The target is a response regulator receiver and SARP domain protein from Chthoniobacter, possibly just one domain of it.

Target sequence: MSTLRILHVDDEVALTTIFQIVLEGSGRYEVREESCGRRALDTAREFRPDLILLDKEINGMNGEEVAAKLQEDPTLRGVPIAFVTGGVTRDEAAAESVPTLPKPVSPSELLRFVDDLLNFNACVGSEAK

Starting minibinder: SEEEIIKIILKLLFGVPRPILHEYWEEDGEVYFVVQDDDGNIQYYVLSAELFDRIMRRFRERQ

Backbone model:
């Protein structure tokens, strides 16, 4: 099957670059980066992602506001949205109604998080090491 | 510089905010890092050589 599409919205360009390299390196994903929260909706409409990853603090917009705008769009209904954010503990992240991955994120944690959200089990059991 | 890119890797992927890189080397498809953290403790990190090379290449092109 073709790769699944991931939109990553975060104004930290070094992070979006590294996430793209990690996720695309698996061979399972194609990643589009967006550094401007105001363009997230337009970029999502164009790219038609299978998953959207958002930072909660994006220059120009609150990430929860960005998520709300994406969820209101009928062309994006059903596309899972998850946060990747700093300043939260693992317990706080686990309590969120929206899937949340606390920063910092190792390559294996990132892949496991995304694989689980998209029900892609190619990496089953790799985190057990 | 190469060290600056490695420090970005350590900060963003491994959560070391002010790393002091002591050494790094590649062995059997992995890159190993010996890093002194904020508390002065020596920590060891591992990254696949393929991923390391891709990150280095991508950030070097930005210079």
């Amino acid at each position: 099957m073709s790769t699944l599409r991931i939109l990553h919205v975060d104004d930290e360009v070094a992070l979006t670059t590294i996430f793209q390299i990690v996720l695309e390196g698996s061979g399972r994903y194609e990643v589009r980066e967006e550094s401007c929260g105001r363009r997230a909706l337009d970029t999502a409409r164009e790219f038609r992602p299978d998953l959207i990853l958002l930072d909660k603090e994006i220059n120009g917009m609150n990430g929860e506001e960005v998520a709300a705008k994406l969820q209101e769009d009928p062309t994006l209904r059903g596309v899972p949205i998850a946060f990747v954010t700093g300043g939260v503990t693992r317990d706080e992240a686990a309590a969120e109604s929206v899937p949340t991955l606390p920063k910092p994120v190792s390559p294996s944690e990132l892949l496991r998080f995304v694989d689980d959200l998209l029900n892609f089990n190619a990496c089953v059991g790799s985190e057990a090491k | 510089s190469e060290e600056e890119i490695i420090k970005i890797i350590l900060k963003l992927l491994f959560g070391v905010p002010r790393p002091i890189l002591h050494e790094y080397w590649e062995e059997d498809g992995e890159v190993y890092f010996v890093v002194q953290d904020d508390d002065g403790n020596i920590q060891y990190y591992v990254l696949s050589a393929e991923l390391f090379d891709r990150i280095m290449r991508r950030f070097r092109e930005r210079q």

The site combines a largely nonpolar helical face, running from target Val13 to Gly25, with nearby Glu12 and the stretch from Pro104 to Pro107. All structures and binding outcomes here are computed, with no experiment behind them. Each mutant is compared with its parent, the best binder so far.

Q: In the binder's first helix, Lys11 grazes target Pro104, while Leu13 packs against target Ile18 and Pro107 and makes a backbone hydrogen bond to Ser106. In the second, Arg54 rests on target Ile21. Does K11I+L13F+R54Q gain or lose affinity?

A: Neither, as predicted, so the parent stays. Ile11 and Gln54 keep the old contacts. Phe13 adds packing on target Val22 and Ser106 but loses the hydrogen bond. Opposing effects could be hidden here.

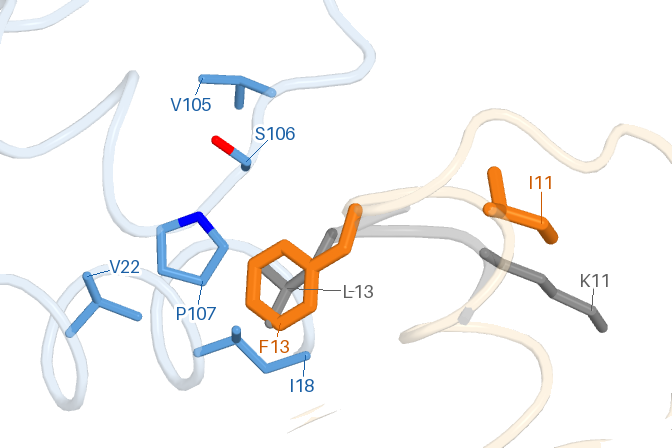
L13F and K11I near target Ile18, Val22 and Pro107, with old side chains gray, new ones orange and target residues blue. These views use one predicted model apiece and draw its polar contacts as dashes; only those that persist from model to model count as bonds in the text.

Q: What's the verdict on L13Y, replacing the leucine against target Ile18 and Pro107?

A: Unfavorable: much weaker predicted binding, with no reliable pose. Since phenylalanine was accommodated, tyrosine's hydroxyl probably suits this greasy spot poorly.

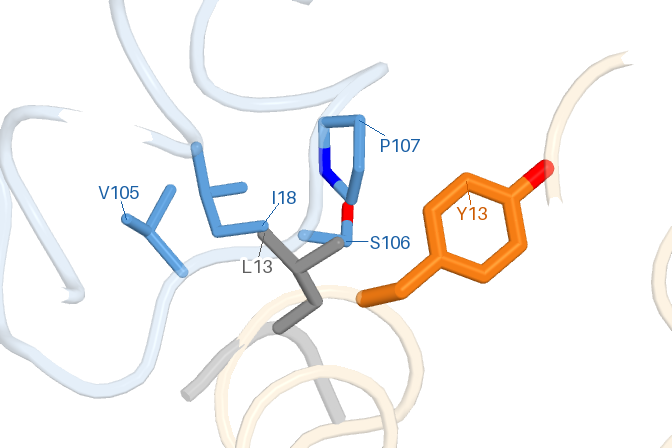
L13Y near target Ile18 and Pro107.

Q: Suppose the same leucine took L13F alone. What would happen?

A: Binding would likely improve, and this becomes the parent. Phe13 covers target Ile18, Ser106 and Pro107, plausibly filling the space better. Binder Leu12 trades target Ala14 for Phe19 and gains a backbone hydrogen bond to Val105, while binder Ile8 picks up Ala14. The first mutant's other mutations apparently offset this benefit.

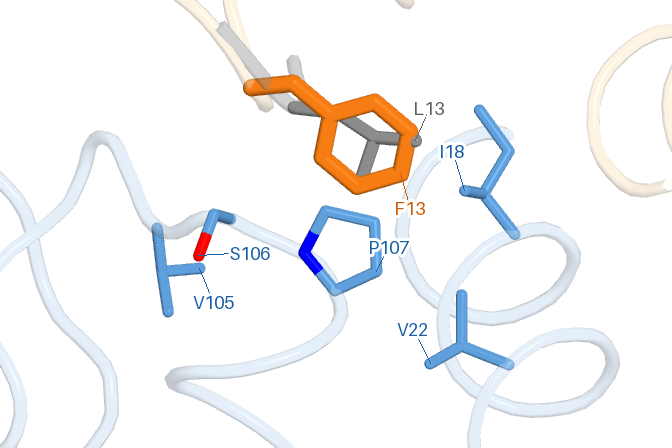
L13F near target Ile18, Val22 and Pro107.

Q: Binder Leu12 now packs against target Leu15, Ile18 and Phe19. Does L12I gain or lose affinity?

A: It gains in the model and is carried forward. Ile12 exchanges target Phe19 for Ala14 and keeps the bond to Val105, while binder Phe13 reaches target Val22. The different branching may seat both side chains better.

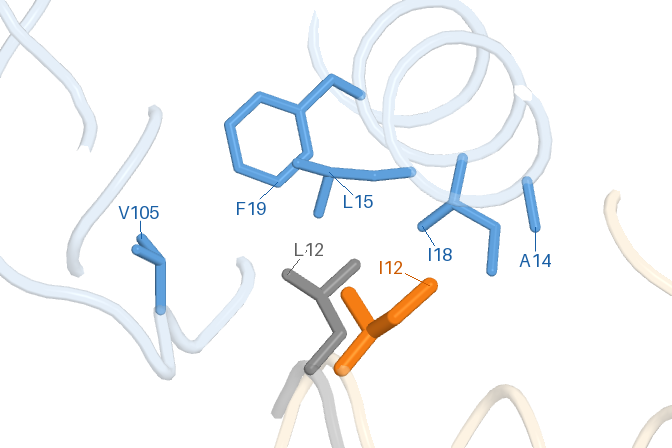
L12I among target Ala14, Leu15, Ile18 and Phe19.

Q: Second-helix Arg58 hydrogen-bonds to target Gln20 and lies against Ile21. What's the verdict on R58K?

A: Indifferent: no real predicted change, so arginine stays. Lys58 loses the bond but packs on target Thr17 and Ile21, which may compensate.

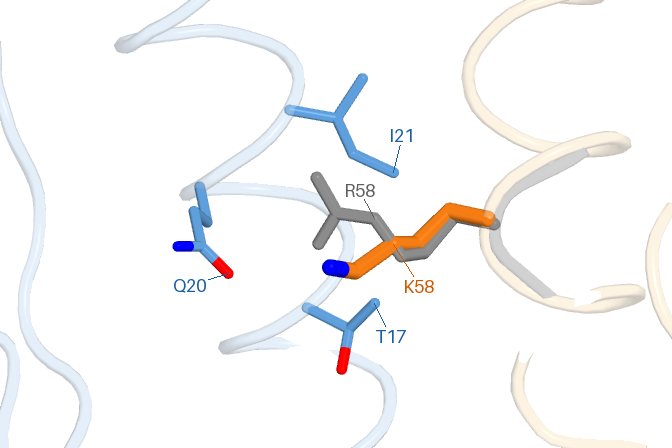
R58K beside target Thr17, Gln20 and Ile21.

Q: Binder Lys11 now forms a salt bridge with target Glu12, and second-helix Arg62 hydrogen-bonds to target Thr17. What would K11R+R62Q do?

A: Binding would likely improve, so both mutations are kept. Arg11 preserves the bridge, while Gln62 only brushes Thr17. Arginine may pair better with glutamate, but the contacts show no clear gain, and neither mutation can be credited separately.

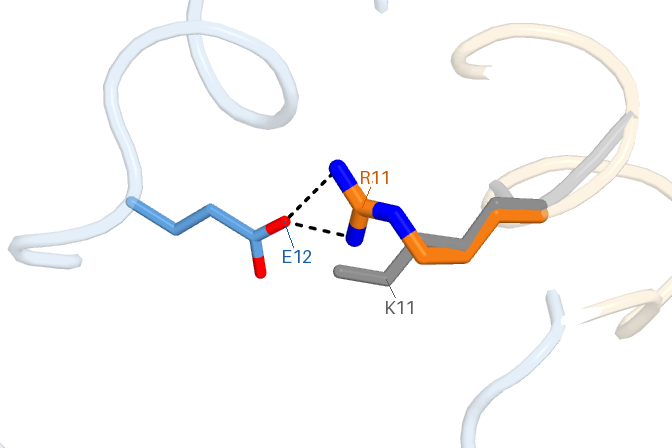
K11R beside target Glu12.

Q: In the second helix, Lys57 would replace an arginine with no lasting target contact, Phe59 covers target Ala14, Thr17 and Ile18, and Gln62 brushes Thr17. Does R57K+F59L+Q62M gain or lose affinity?

A: It gains predicted affinity and becomes the parent. Lys57 stays clear of the target, Leu59 keeps Thr17 and Ile18, and Met62 packs on target Val13 and Thr17. Methionine may extend the nonpolar contact, though the three effects cannot be separated.

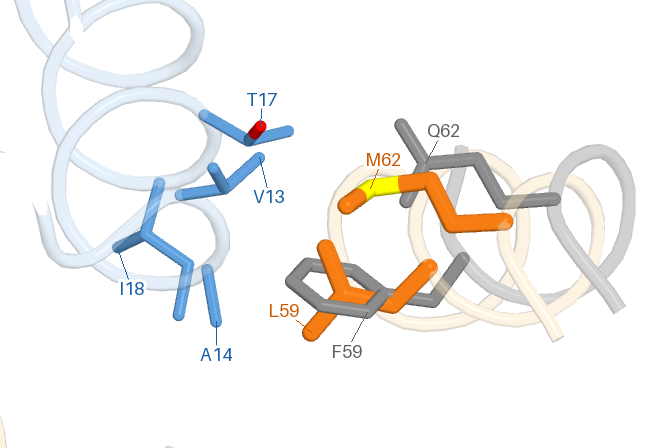
F59L and Q62M near target Val13, Ala14, Thr17 and Ile18.

Q: What's the verdict on R54Q alone, where the arginine rests on target Ile21?

A: Indifferent in the model, and not adopted. Gln54 packs there too, so the charge seems dispensable. That casts suspicion on K11I in the first mutant, although the parent differed.

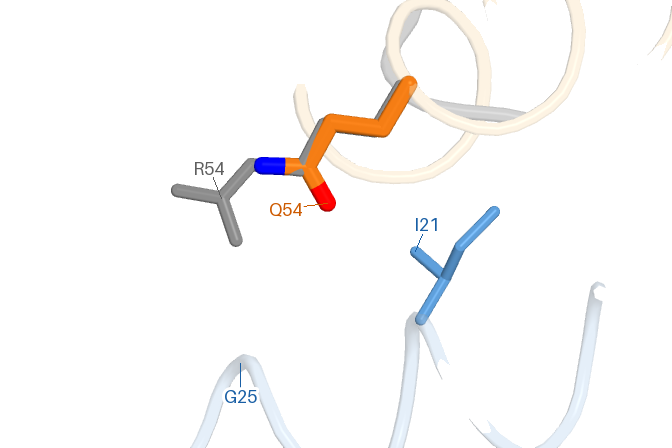
R54Q near target Ile21 and Gly25.

Q: Binder Ile12 packs on target Leu15 and Ile18, Phe13 on Ile18, Val22, Ser106 and Pro107, and second-helix Leu51 on Val22 and Pro107. What would I12V+F13R+L51F do?

A: Binding would probably weaken sharply, and no trustworthy pose emerges. Burying arginine's charge in a nonpolar patch is a likely cause, but the smaller valine or bulkier phenylalanine could contribute.

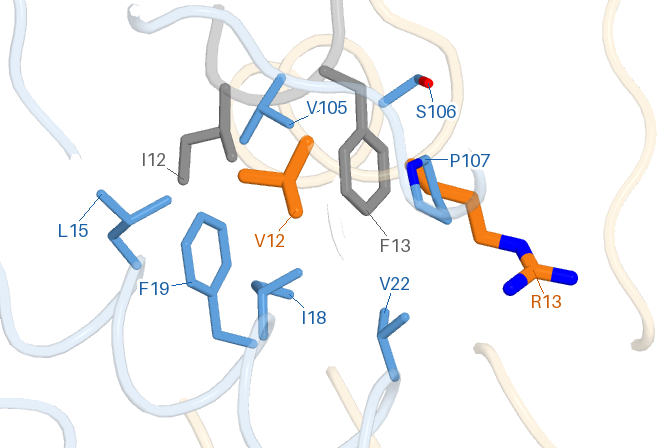
I12V and F13R near target Leu15, Ile18, Val22 and Pro107.

Q: First-helix Glu2 and Glu3 have no lasting target contact. Does E2R+E3V gain or lose affinity?

A: Neither, by prediction, and the parent stands. The new residues also stay off the target, and binder Ile8 loses target Ala14 at no evident cost.

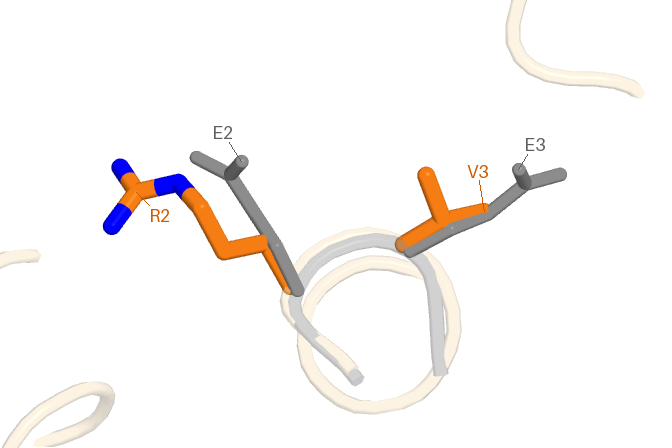
E2R and E3V, with no target residue close enough to draw.

Q: Binder Ile8 packs on target Ala14, while second-helix Glu50 makes no steady contact. What's the verdict on I8T+E50D?

A: Indifferent: predicted binding holds, and neither is kept. Thr8 merely skims target Ala14 and Ile18, and Asp50 stays away, suggesting that the Ile8 contact is peripheral.

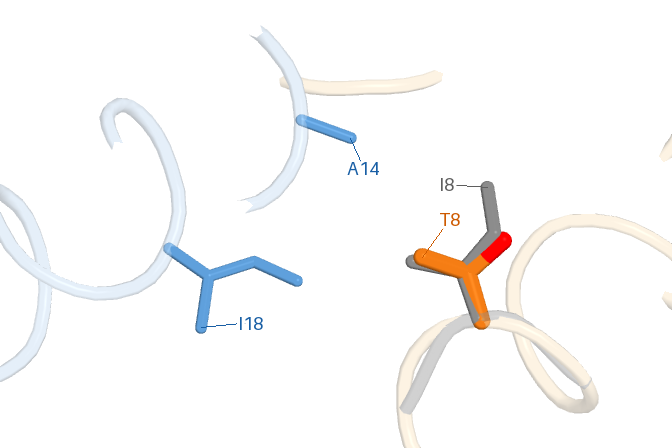
I8T near target Ala14 and Ile18.

Q: Suppose binder Leu51, against target Val22 and Pro107, took L51W. What would happen?

A: Binding would probably weaken greatly. Yet Trp51 keeps both partners and adds target Gly25 and Leu111, and binder Leu47 reaches Pro107. The extra contacts do not explain the loss; the large ring may strain the fit.

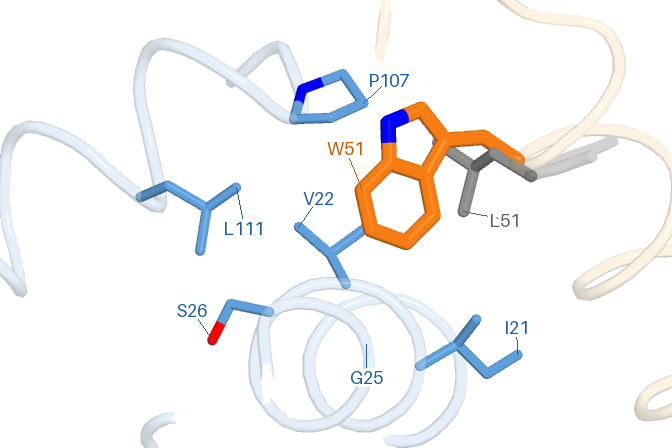
L51W near target Val22, Gly25, Pro107 and Leu111.

Q: Binder Glu50 sits off the interface. Does E50D alone gain or lose affinity?

A: Neither in the model, so it is dropped. Aspartate keeps the charge and likewise finds no partner.

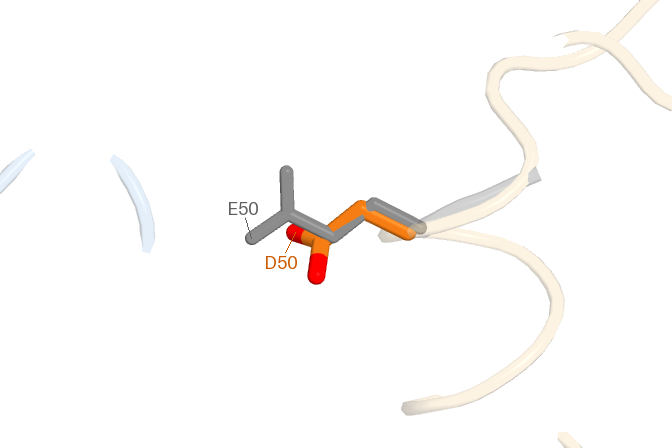
E50D, with no target residue close enough to draw.

Q: What's the verdict on E4D, at a first-helix glutamate without steady target contact?

A: Indifferent: no real predicted change, and Glu4 stays. The shorter acid also misses the target.

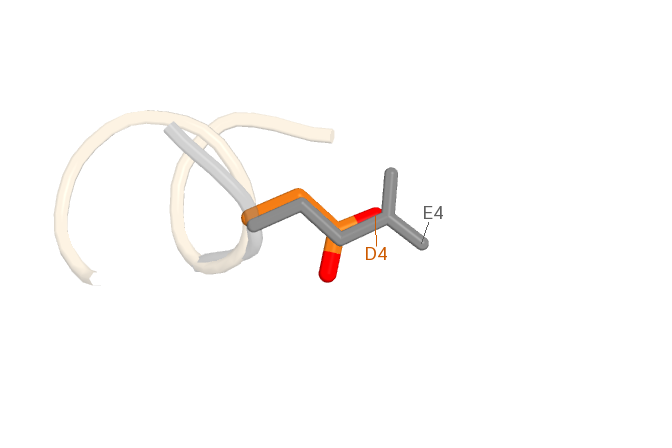
E4D, with no target residue close enough to draw.

Q: Second-helix Glu61 has no lasting target partner. What would E61A do?

A: Probably little to binding, and the parent is retained. Alanine makes no contact either, so this charge appears unimportant.

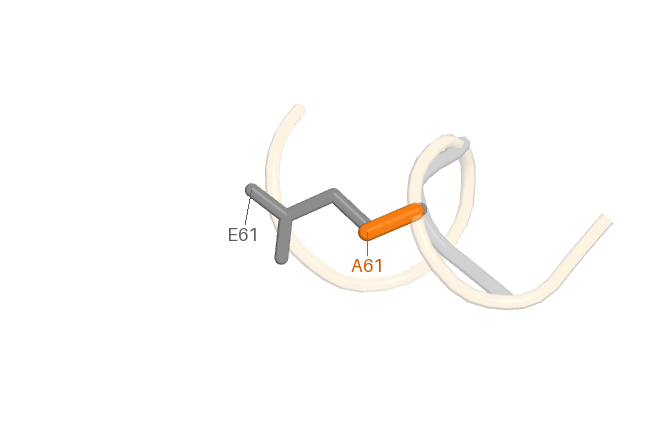
E61A, with no target residue close enough to draw.

Q: Binder Gly15, in the loop after the first helix, grazes target Pro104. Does G15S gain or lose affinity?

A: It loses heavily in the prediction. Ser15 packs on Pro104, but binder Ile12 loses target Ile18. Glycine may permit a backbone shape or close approach that keeps the helix seated.

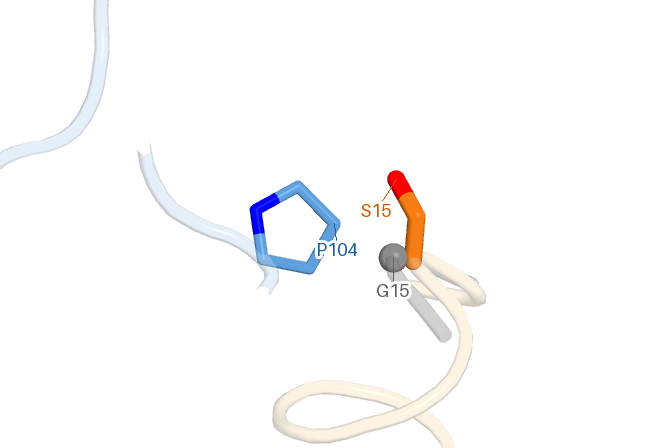
G15S beside target Pro104.

The best design carries K11R+L12I+L13F+R57K+F59L+R62M relative to the start. Its predicted binding is far better, with a confidently modelled interface.

Final sequence: SEEEIIKIILRIFFGVPRPILHEYWEEDGEVYFVVQDDDGNIQYYVLSAELFDRIMKRLREMQ

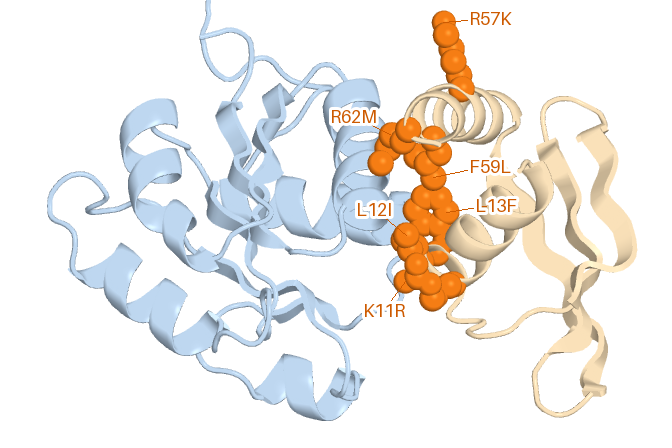
The final complex, with the target pale blue, the binder pale orange and side chains changed from the start as orange spheres.

The predictions favor well-fitted nonpolar side chains over target Leu15, Ile18, Ile21, Val22 and Pro107. In the binder's first helix, that means Ile12, whose backbone bonds to target Val105, and Phe13. The second helix supplies Leu51, Ile55 (never varied, against target Ile18 and Ile21), Leu59 and Met62. At the edge, positive Arg11 pairs with target Glu12, while long side chains at binder positions 54 and 58 lie across target Ile21.

Binder positions 2, 3, 4, 8, 50 and 61 tolerate the mutations tried. The predictions disfavor tyrosine and probably arginine at position 13, tryptophan at 51, and serine in place of Gly15, even where a mutation adds contacts.